The target is a sensory transduction regulator from Armatimonas, or possibly one domain of it: MLTPFLPALAALALCVAPPQADDATKARLKSALDATSLRYELSQSGLSFALLFDHPNNRQQKIFVTIAPGKPGGLVTHTIYTTVWVNKDTPPDEATIRKVFTQSKKLGEFYLFKDTKGVWALRFGVHFDATGLKETSEKGDTLSTTLKDLIYFVNAVGEETDKLLNGEKDIRG

The starting design is a 77-residue minibinder: MRHFTFNLPRAEDRSDLLAFLRRRGFTDVRLVRLEGAPDDDGRPTFRLIPLDDDPDLYADAFQAVVDWYIARDRRRR

The two are predicted to dock like this:
């Protein structure tokens, strides 16, 4: 039922008070995402923006951009990530872990998550420092152009890694 | 230099995990908290940084983290 998926998030909101995204950081990130012309939504938790990419054979890849919490000293670091493997009850086995270590990526890292419901996940993500990026686009790297490039990069690596870890068969999102 | 990232249930679990890793022979590793990389569950995120760039050591350390996690969950049930 649709209630079981939503009550877990609602129960977290009622039983556990997750951190709130910093409003100024959220607004800056939202403005940068708007400038990319990519479609996105705020995640259910409110802690990230979510983008959905279609791939051949009815495959889909969801990309999250975290809204960094405010930090002392003004450093703003966002994470752009996607899930490449998931299992409800079983951690990744040694063969699966070693497959991620054989990959050589220019940027980013694979990381392990276990959520409060006991679900295991492997994710791929890039951390990027937005603190010094300018808003102007005409002279080189800007927050918006960097964000768009990294979203595309994470999407591409995510699709490739998902196929490697979960087989080459089509997987409906 | 290779490293890998994972969440912990609580920030306080860092010291217990580090002690566990050291008992398994991973004496030259650091656990660094990543303050700017939250997950949707709000769990703290850490990076394991081994001093040795041996791929087998990385895989073994990763497995030890998984083993610790399983044992911790068993103790708290």
């Amino acid at each position: 039922m649709l209630t079981p998926f939503l009550p877990a998030l609602a129960a977290l909101a009622l039983c556990v008070a997750p951190p709130q995204a910093d409003d100024a950081t959220k607004a800056r990130l939202k403005s940068a995402l708007d400038a990319t012309s990519l479609r996105y939504e705020l995640s259910q938790s409110g802690l990230s923006f979510a983008l959905l990419f279609d791939h051949p054979n009815n495959r889909q890849q969801k990309i999250f951009v975290t809204i960094a919490p405010g930090k002392p000293g003004g450093l703003v670091t966002h994470t752009i990530y996607t899930t490449v493997w998931v299992n409800k009850d079983t951690p990744p086995d040694e063969a699966t872990i070693r497959k991620v270590f054989t990959q050589s990526k220019k940027l980013g890292e694979f990381y392990l998550f276990k959520d409060t419901k006991g679900v295991w996940a492997l994710r791929f993500g890039v951390h990027f420092d937005a603190t010094g990026l300018k808003e102007t686009s005409e002279k080189g790297d800007t927050l918006s152009t960097t964000l768009k490039d990294l979203i595309y990069f994470v999407n591409a690596v995510g699709e490739e890694t998902d196929k490697l870890l979960n087989g080459e068969k089509d997987i409906r999102g | 230099m290779r490293h890998f990232t994972f969440n912990l249930p609580r920030a306080e679990d860092r010291s217990d995990l580090l002690a566990f890793l050291r008992r398994r022979g991973f004496t030259d590793v650091r656990l660094v908290r990543l303050e700017g990389a939250p997950d949707d569950d709000g769990r703290p995120t850490f990076r394991l940084i081994p001093l040795d760039d041996d791929p087998d050591l990385y895989a073994d350390a990763f497995q030890a983290v998984v083993d610790w996690y399983i044992a911790r969950d068993r103790r708290r049930r």

The site combines a target strand, running from E109 to D115, with a helix carrying I97, R98 and F101. The binder's first strand pairs with the target backbone at L112, its second helix lies across the target's I97, F101 and W120, and a long loop reaches the target's T116. All structures and outcomes described here are computational predictions, and none comes from an assay.

The first candidate carries D39→E, at a binder loop position that rests against the target's F113. Predicted affinity increases relative to the starting design, and the candidate becomes the current lead. The glutamate has no lasting target contact, but the binder's D40 gains a salt bridge to the target's R123, and the binder's R43 meets the target's D115. The benefit probably comes from a rearranged loop.

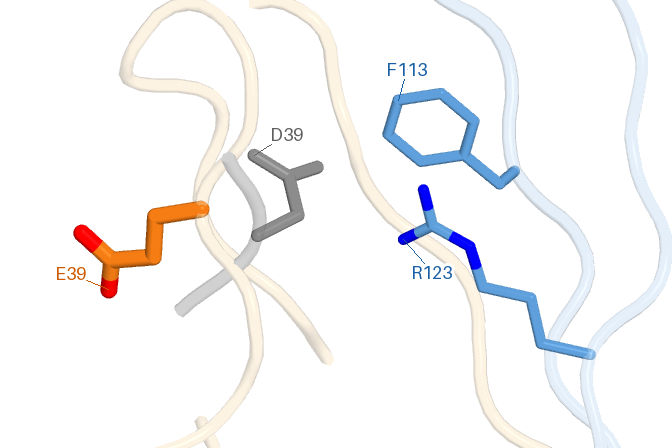
D39→E is shown with the target's F113 and R123, with the old side chain gray, the new one orange and target residues blue. The close-ups each come from a single predicted structure, whose polar contacts are dashed; some don't hold up in repeat predictions, and the text doesn't count them.

N7→S alters a first-strand residue that hydrogen-bonds to the target backbone at L112 and K114 and touches F113. This binder is predicted to bind more weakly than the current lead. Serine keeps all of those interactions, so the contacts do not explain the decline.

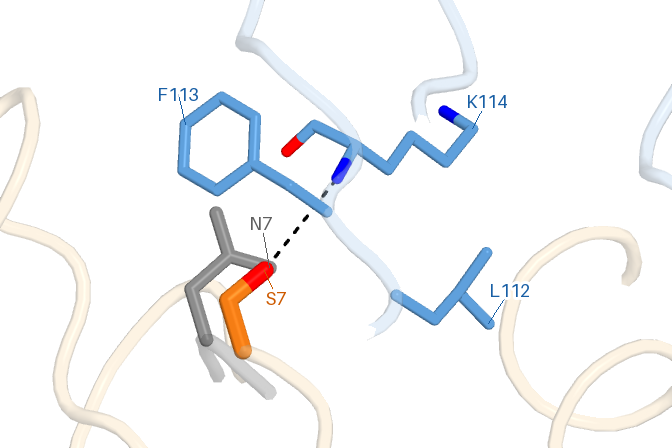
N7→S is shown beside the target's L112, F113 and K114.

In the binder's second helix, Y69→F removes the hydroxyl from a ring lying against the target's K114 and W120. The binder bearing it underperforms the current lead in the prediction. Phenylalanine keeps both contacts, while the binder's loop loses its hold on the target's T66 and its hydrogen bond to T116. A ring without a polar tip may sit less comfortably beside the lysine.

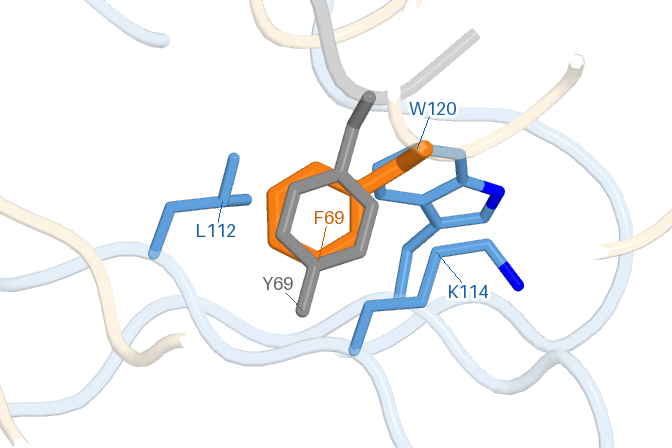
Y69→F is shown with the target's L112, K114 and W120.

The next candidate pairs N7→A, at the strand position beside the target's F113, with G36→D, at a loop glycine whose backbone hydrogen-bonds to the target's T66 and T79. Against the current lead, the computed result is far worse. No reliable bound arrangement emerges. Aspartate may disturb a loop shape that glycine allows, but the two effects cannot be separated here.

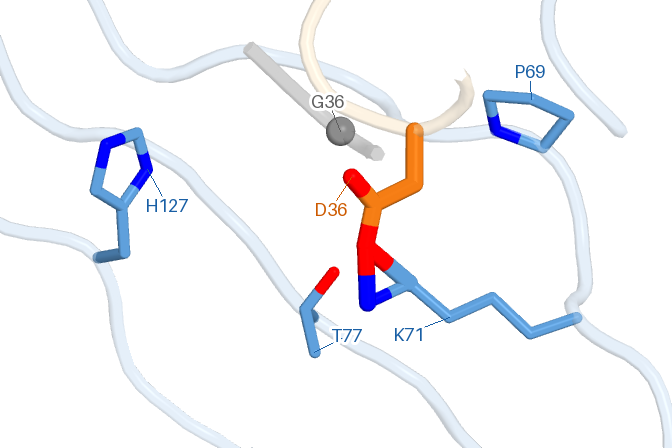
G36→D is shown with the target's P69, K71, T77 and H127.

N7→Q lengthens by one carbon the binder amide that reaches the target's K114 backbone. Predicted affinity after this substitution stands far below that of the current lead. The binder again cannot be placed with confidence, so it is only a conjecture that glutamine is too long for the space beside the paired strands.

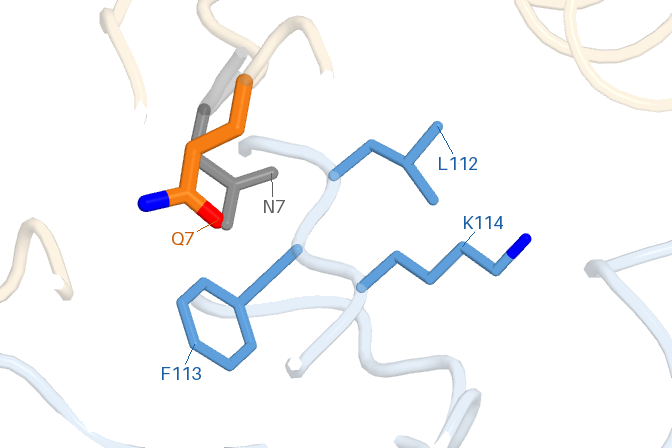
N7→Q is shown near the target's L112, F113 and K114.

R43→A truncates a binder loop arginine that leans on the target's D115 and T116. Modelled affinity decreases sharply relative to the current lead. Alanine makes no stable contact, and the loop also loses the packing of P38 against the target's T66 and the hydrogen bond from D41 to the target's T116. The arginine plausibly steadies this acidic loop beside a target aspartate.

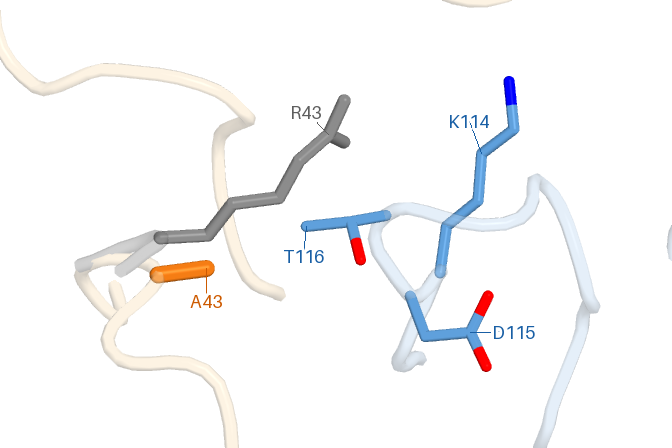
R43→A is shown with the target's K114, D115 and T116.

On the binder's third strand, R47→H replaces the salt-bridge partner of the target's E109. This candidate is expected to bind much more weakly than the current lead. Histidine only grazes the glutamate, the binder shifts, and its P38 leaves the target's T66 and T79. A shorter, mostly neutral side chain apparently cannot replace arginine's reach and charge.

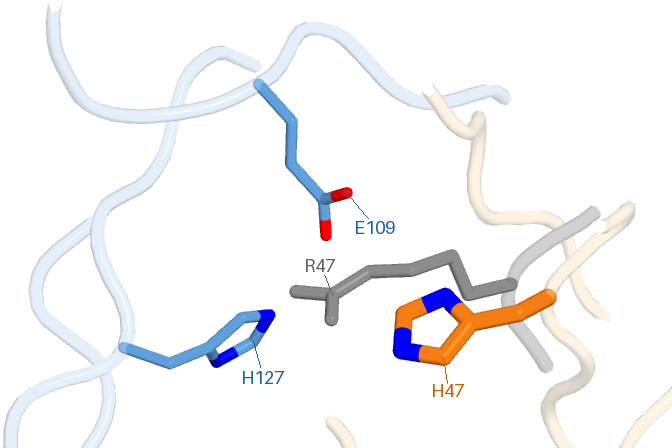
R47→H is shown with the target's E109 and H127.

H3→S and Y58→A come together, changing a binder loop residue hydrogen-bonded to the target's E109 and a second-helix residue touching the target's F101. The binder bearing both is predicted to outperform the current lead, and replaces it. Both smaller residues keep these contacts, while the binder's A59 gains the target's F101 and its Q63 gains the target's I97. Removing the tyrosine ring may let the helix settle closer, although neither substitution is tested alone.

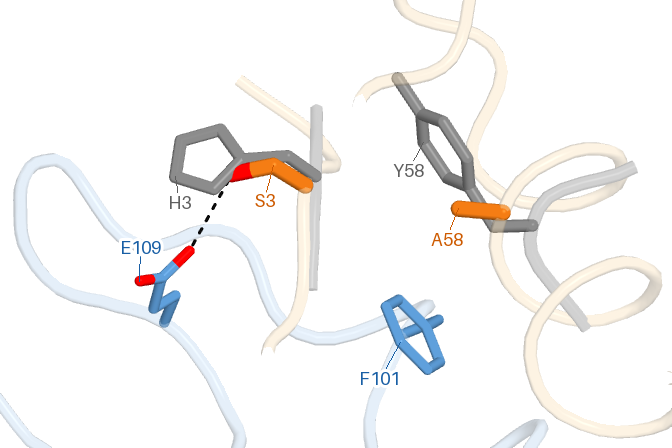
Y58→A and H3→S are shown with the target's F101 and E109.

F62→M and Y69→M replace two rings on the binder's second helix. The first contacts the target's I97, F101, L112 and L122, and the second its K114 and W120. The computed comparison with the current lead comes out better, and both are carried forward. The methionines retain those partners and M69 adds the target's L112, although the binder's N7 loses its backbone bond to that residue. Flexible nonpolar chains may fit this surface better than rigid rings, but the credit belongs to the pair.

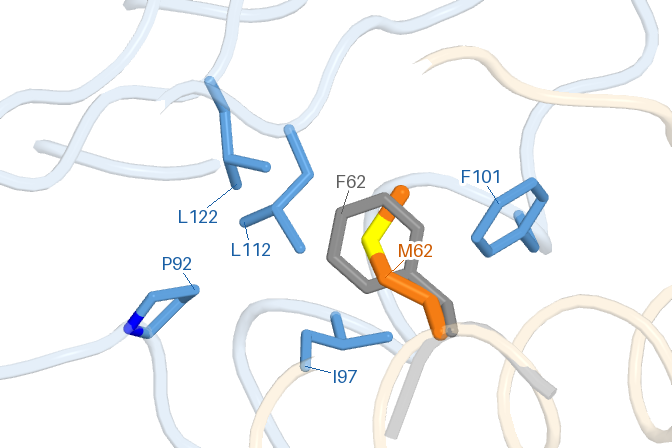
F62→M is shown among the target's P92, I97, F101, L112 and L122.

T5→S removes a methyl group from a first-strand residue that touches the target's E109 and Y111 and pairs with its backbone at F110 and L112. Predicted affinity stands about level with that of the current lead, which is retained. Serine preserves the pairing and the Y111 contact, and hydrogen-bonds to E109. The backbone seems to matter more here than the methyl.

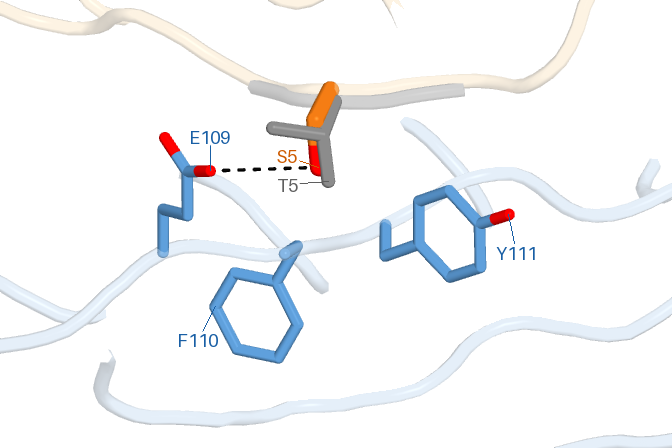
T5→S is shown along the target's E109, F110 and Y111.

F4→W enlarges a first-strand ring beside the target's F101, while M69→F puts a ring at the helix position facing the target's L112, K114 and W120. Computed affinity drops steeply relative to the current lead. Both residues keep their partners, but the binder's T5 loses its backbone bond to the target's F110, and its P55 moves from the target's F101 to T102. Added bulk at either position may strain the strand pairing.

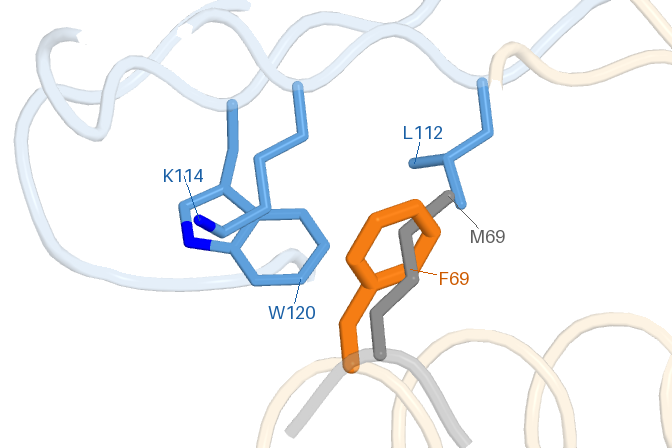
M69→F is shown with the target's L112, K114 and W120.

Near the binder's N-terminus, R2→F changes a residue that only brushes the target's F101, Q103 and S104. This binder is predicted to bind about as strongly as the current lead, and is not adopted. The ring rests on S104, but this peripheral position appears to contribute little with either side chain.

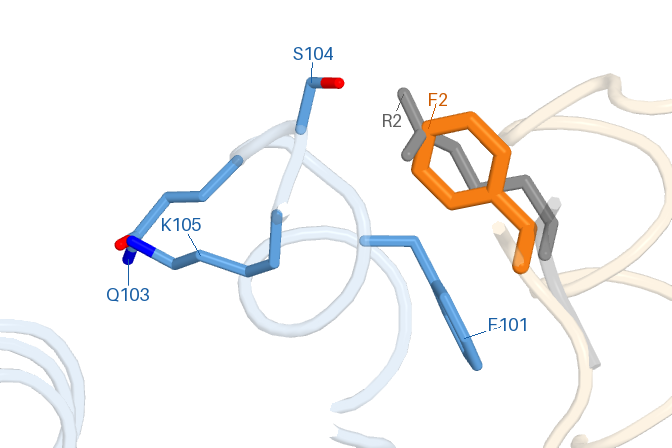
R2→F is shown with the target's F101, Q103, S104 and K105.

R47→E reverses the binder charge paired with the target's E109, and A58→V enlarges the helix residue against the target's F101. The binder bearing them falls far short of the current lead in the prediction. Its E47 now faces a like charge, V58 has no persistent contact, and the backbone bond to the target's F110 disappears. Together with the histidine result, this suggests that losing the salt bridge is costly, though valine may share the blame.

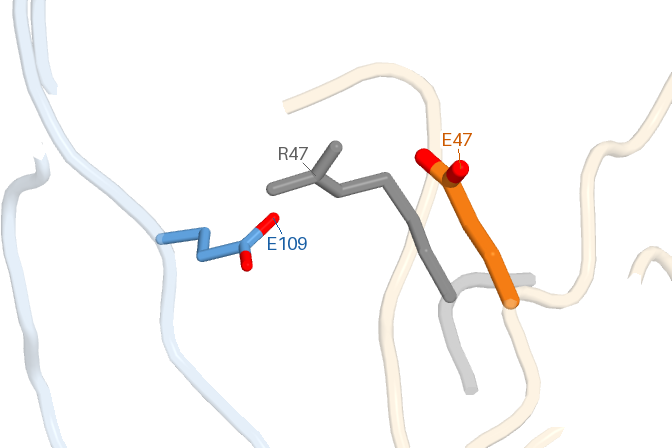
R47→E is shown with the target's E109.

Another candidate combines N7→A with M69→L. The binder's asparagine touches the target's F113 and bonds to its K114 backbone, and the methionine spans the target's L112, K114 and W120. The modelled result is roughly equivalent to the current lead, which stays. Alanine scarcely reaches L112, and leucine keeps only W120. Unless the substitutions offset each other, the lost contacts seem dispensable, which casts suspicion on G36→D in the earlier pair, albeit in a different background.

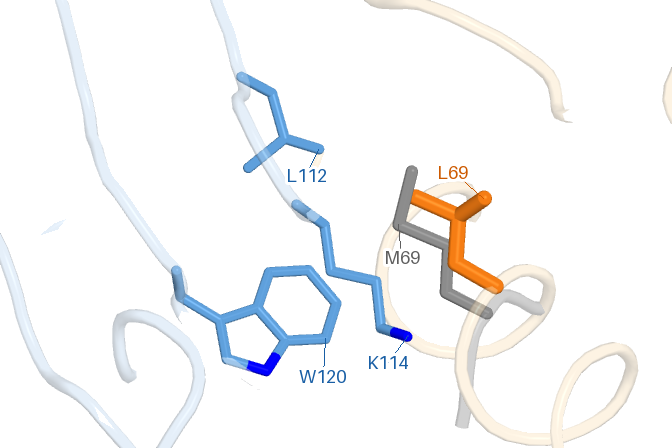
M69→L is shown with the target's L112, K114 and W120.

F4→L and N7→Q both alter the binder's first strand, where the old residues meet the target's F101 and its F113 and K114, respectively. Expected affinity stands far below that of the current lead. Leucine still touches F101 and glutamine F113, but the hydrogen bonds to the target backbone at K114 and F110 are gone, and the binder's P55 and A58 leave F101. Glutamine's poor showing alone makes it a likely cause, without clearing leucine.

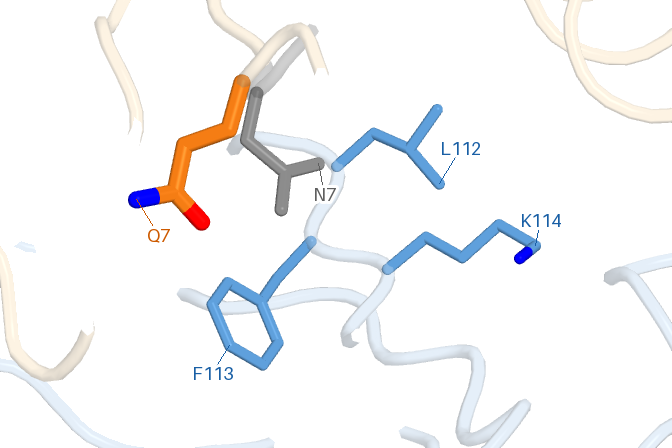
N7→Q is shown with the target's L112, F113 and K114.

The best design carries H3→S, D39→E, Y58→A, F62→M and Y69→M. It has a confidently modelled interface and is predicted to bind far better than the starting design.

Its sequence is: MRSFTFNLPRAEDRSDLLAFLRRRGFTDVRLVRLEGAPEDDGRPTFRLIPLDDDPDLAADAMQAVVDWMIARDRRRR

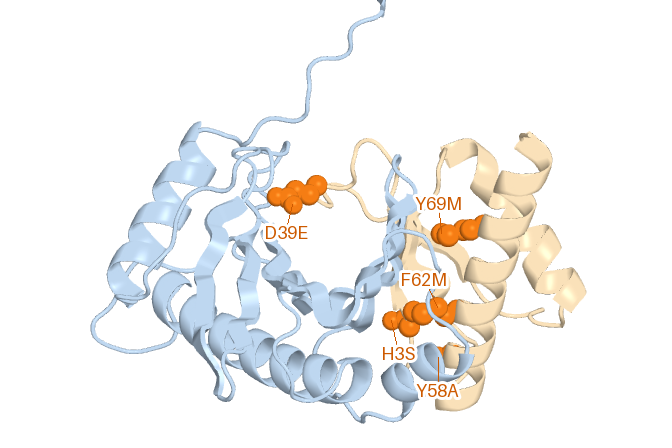
The final complex is shown with the target pale blue, the binder pale orange and the side chains that differ from the start as orange spheres.

The predictions favor a binder that pairs a strand with the target's F110 and L112 and covers the adjacent hydrophobic surface with a helix. On that strand, position 5 accepts threonine or serine, and position 7 is safest as asparagine, with alanine tolerated in one combination. On the helix, the favored set is a small residue at 58 and flexible nonpolar chains at 62 and 69, together facing the target's I97, F101, L112 and W120.

Around this core, the predictions favor arginine at binder position 47 for the target's E109, and at 43 beside the target's D115. Glutamate at 39 appears to help the loop indirectly. The binder's D56 and D60 pair with the target's R98, and its D73 with the target's K114, although no candidate tests these. The choices to avoid are loss of either arginine, glutamine or serine at 7, and phenylalanine at 69. Aspartate at 36, valine at 58 and replacements for the binder's F4 are also suspect, on the evidence of paired substitutions only.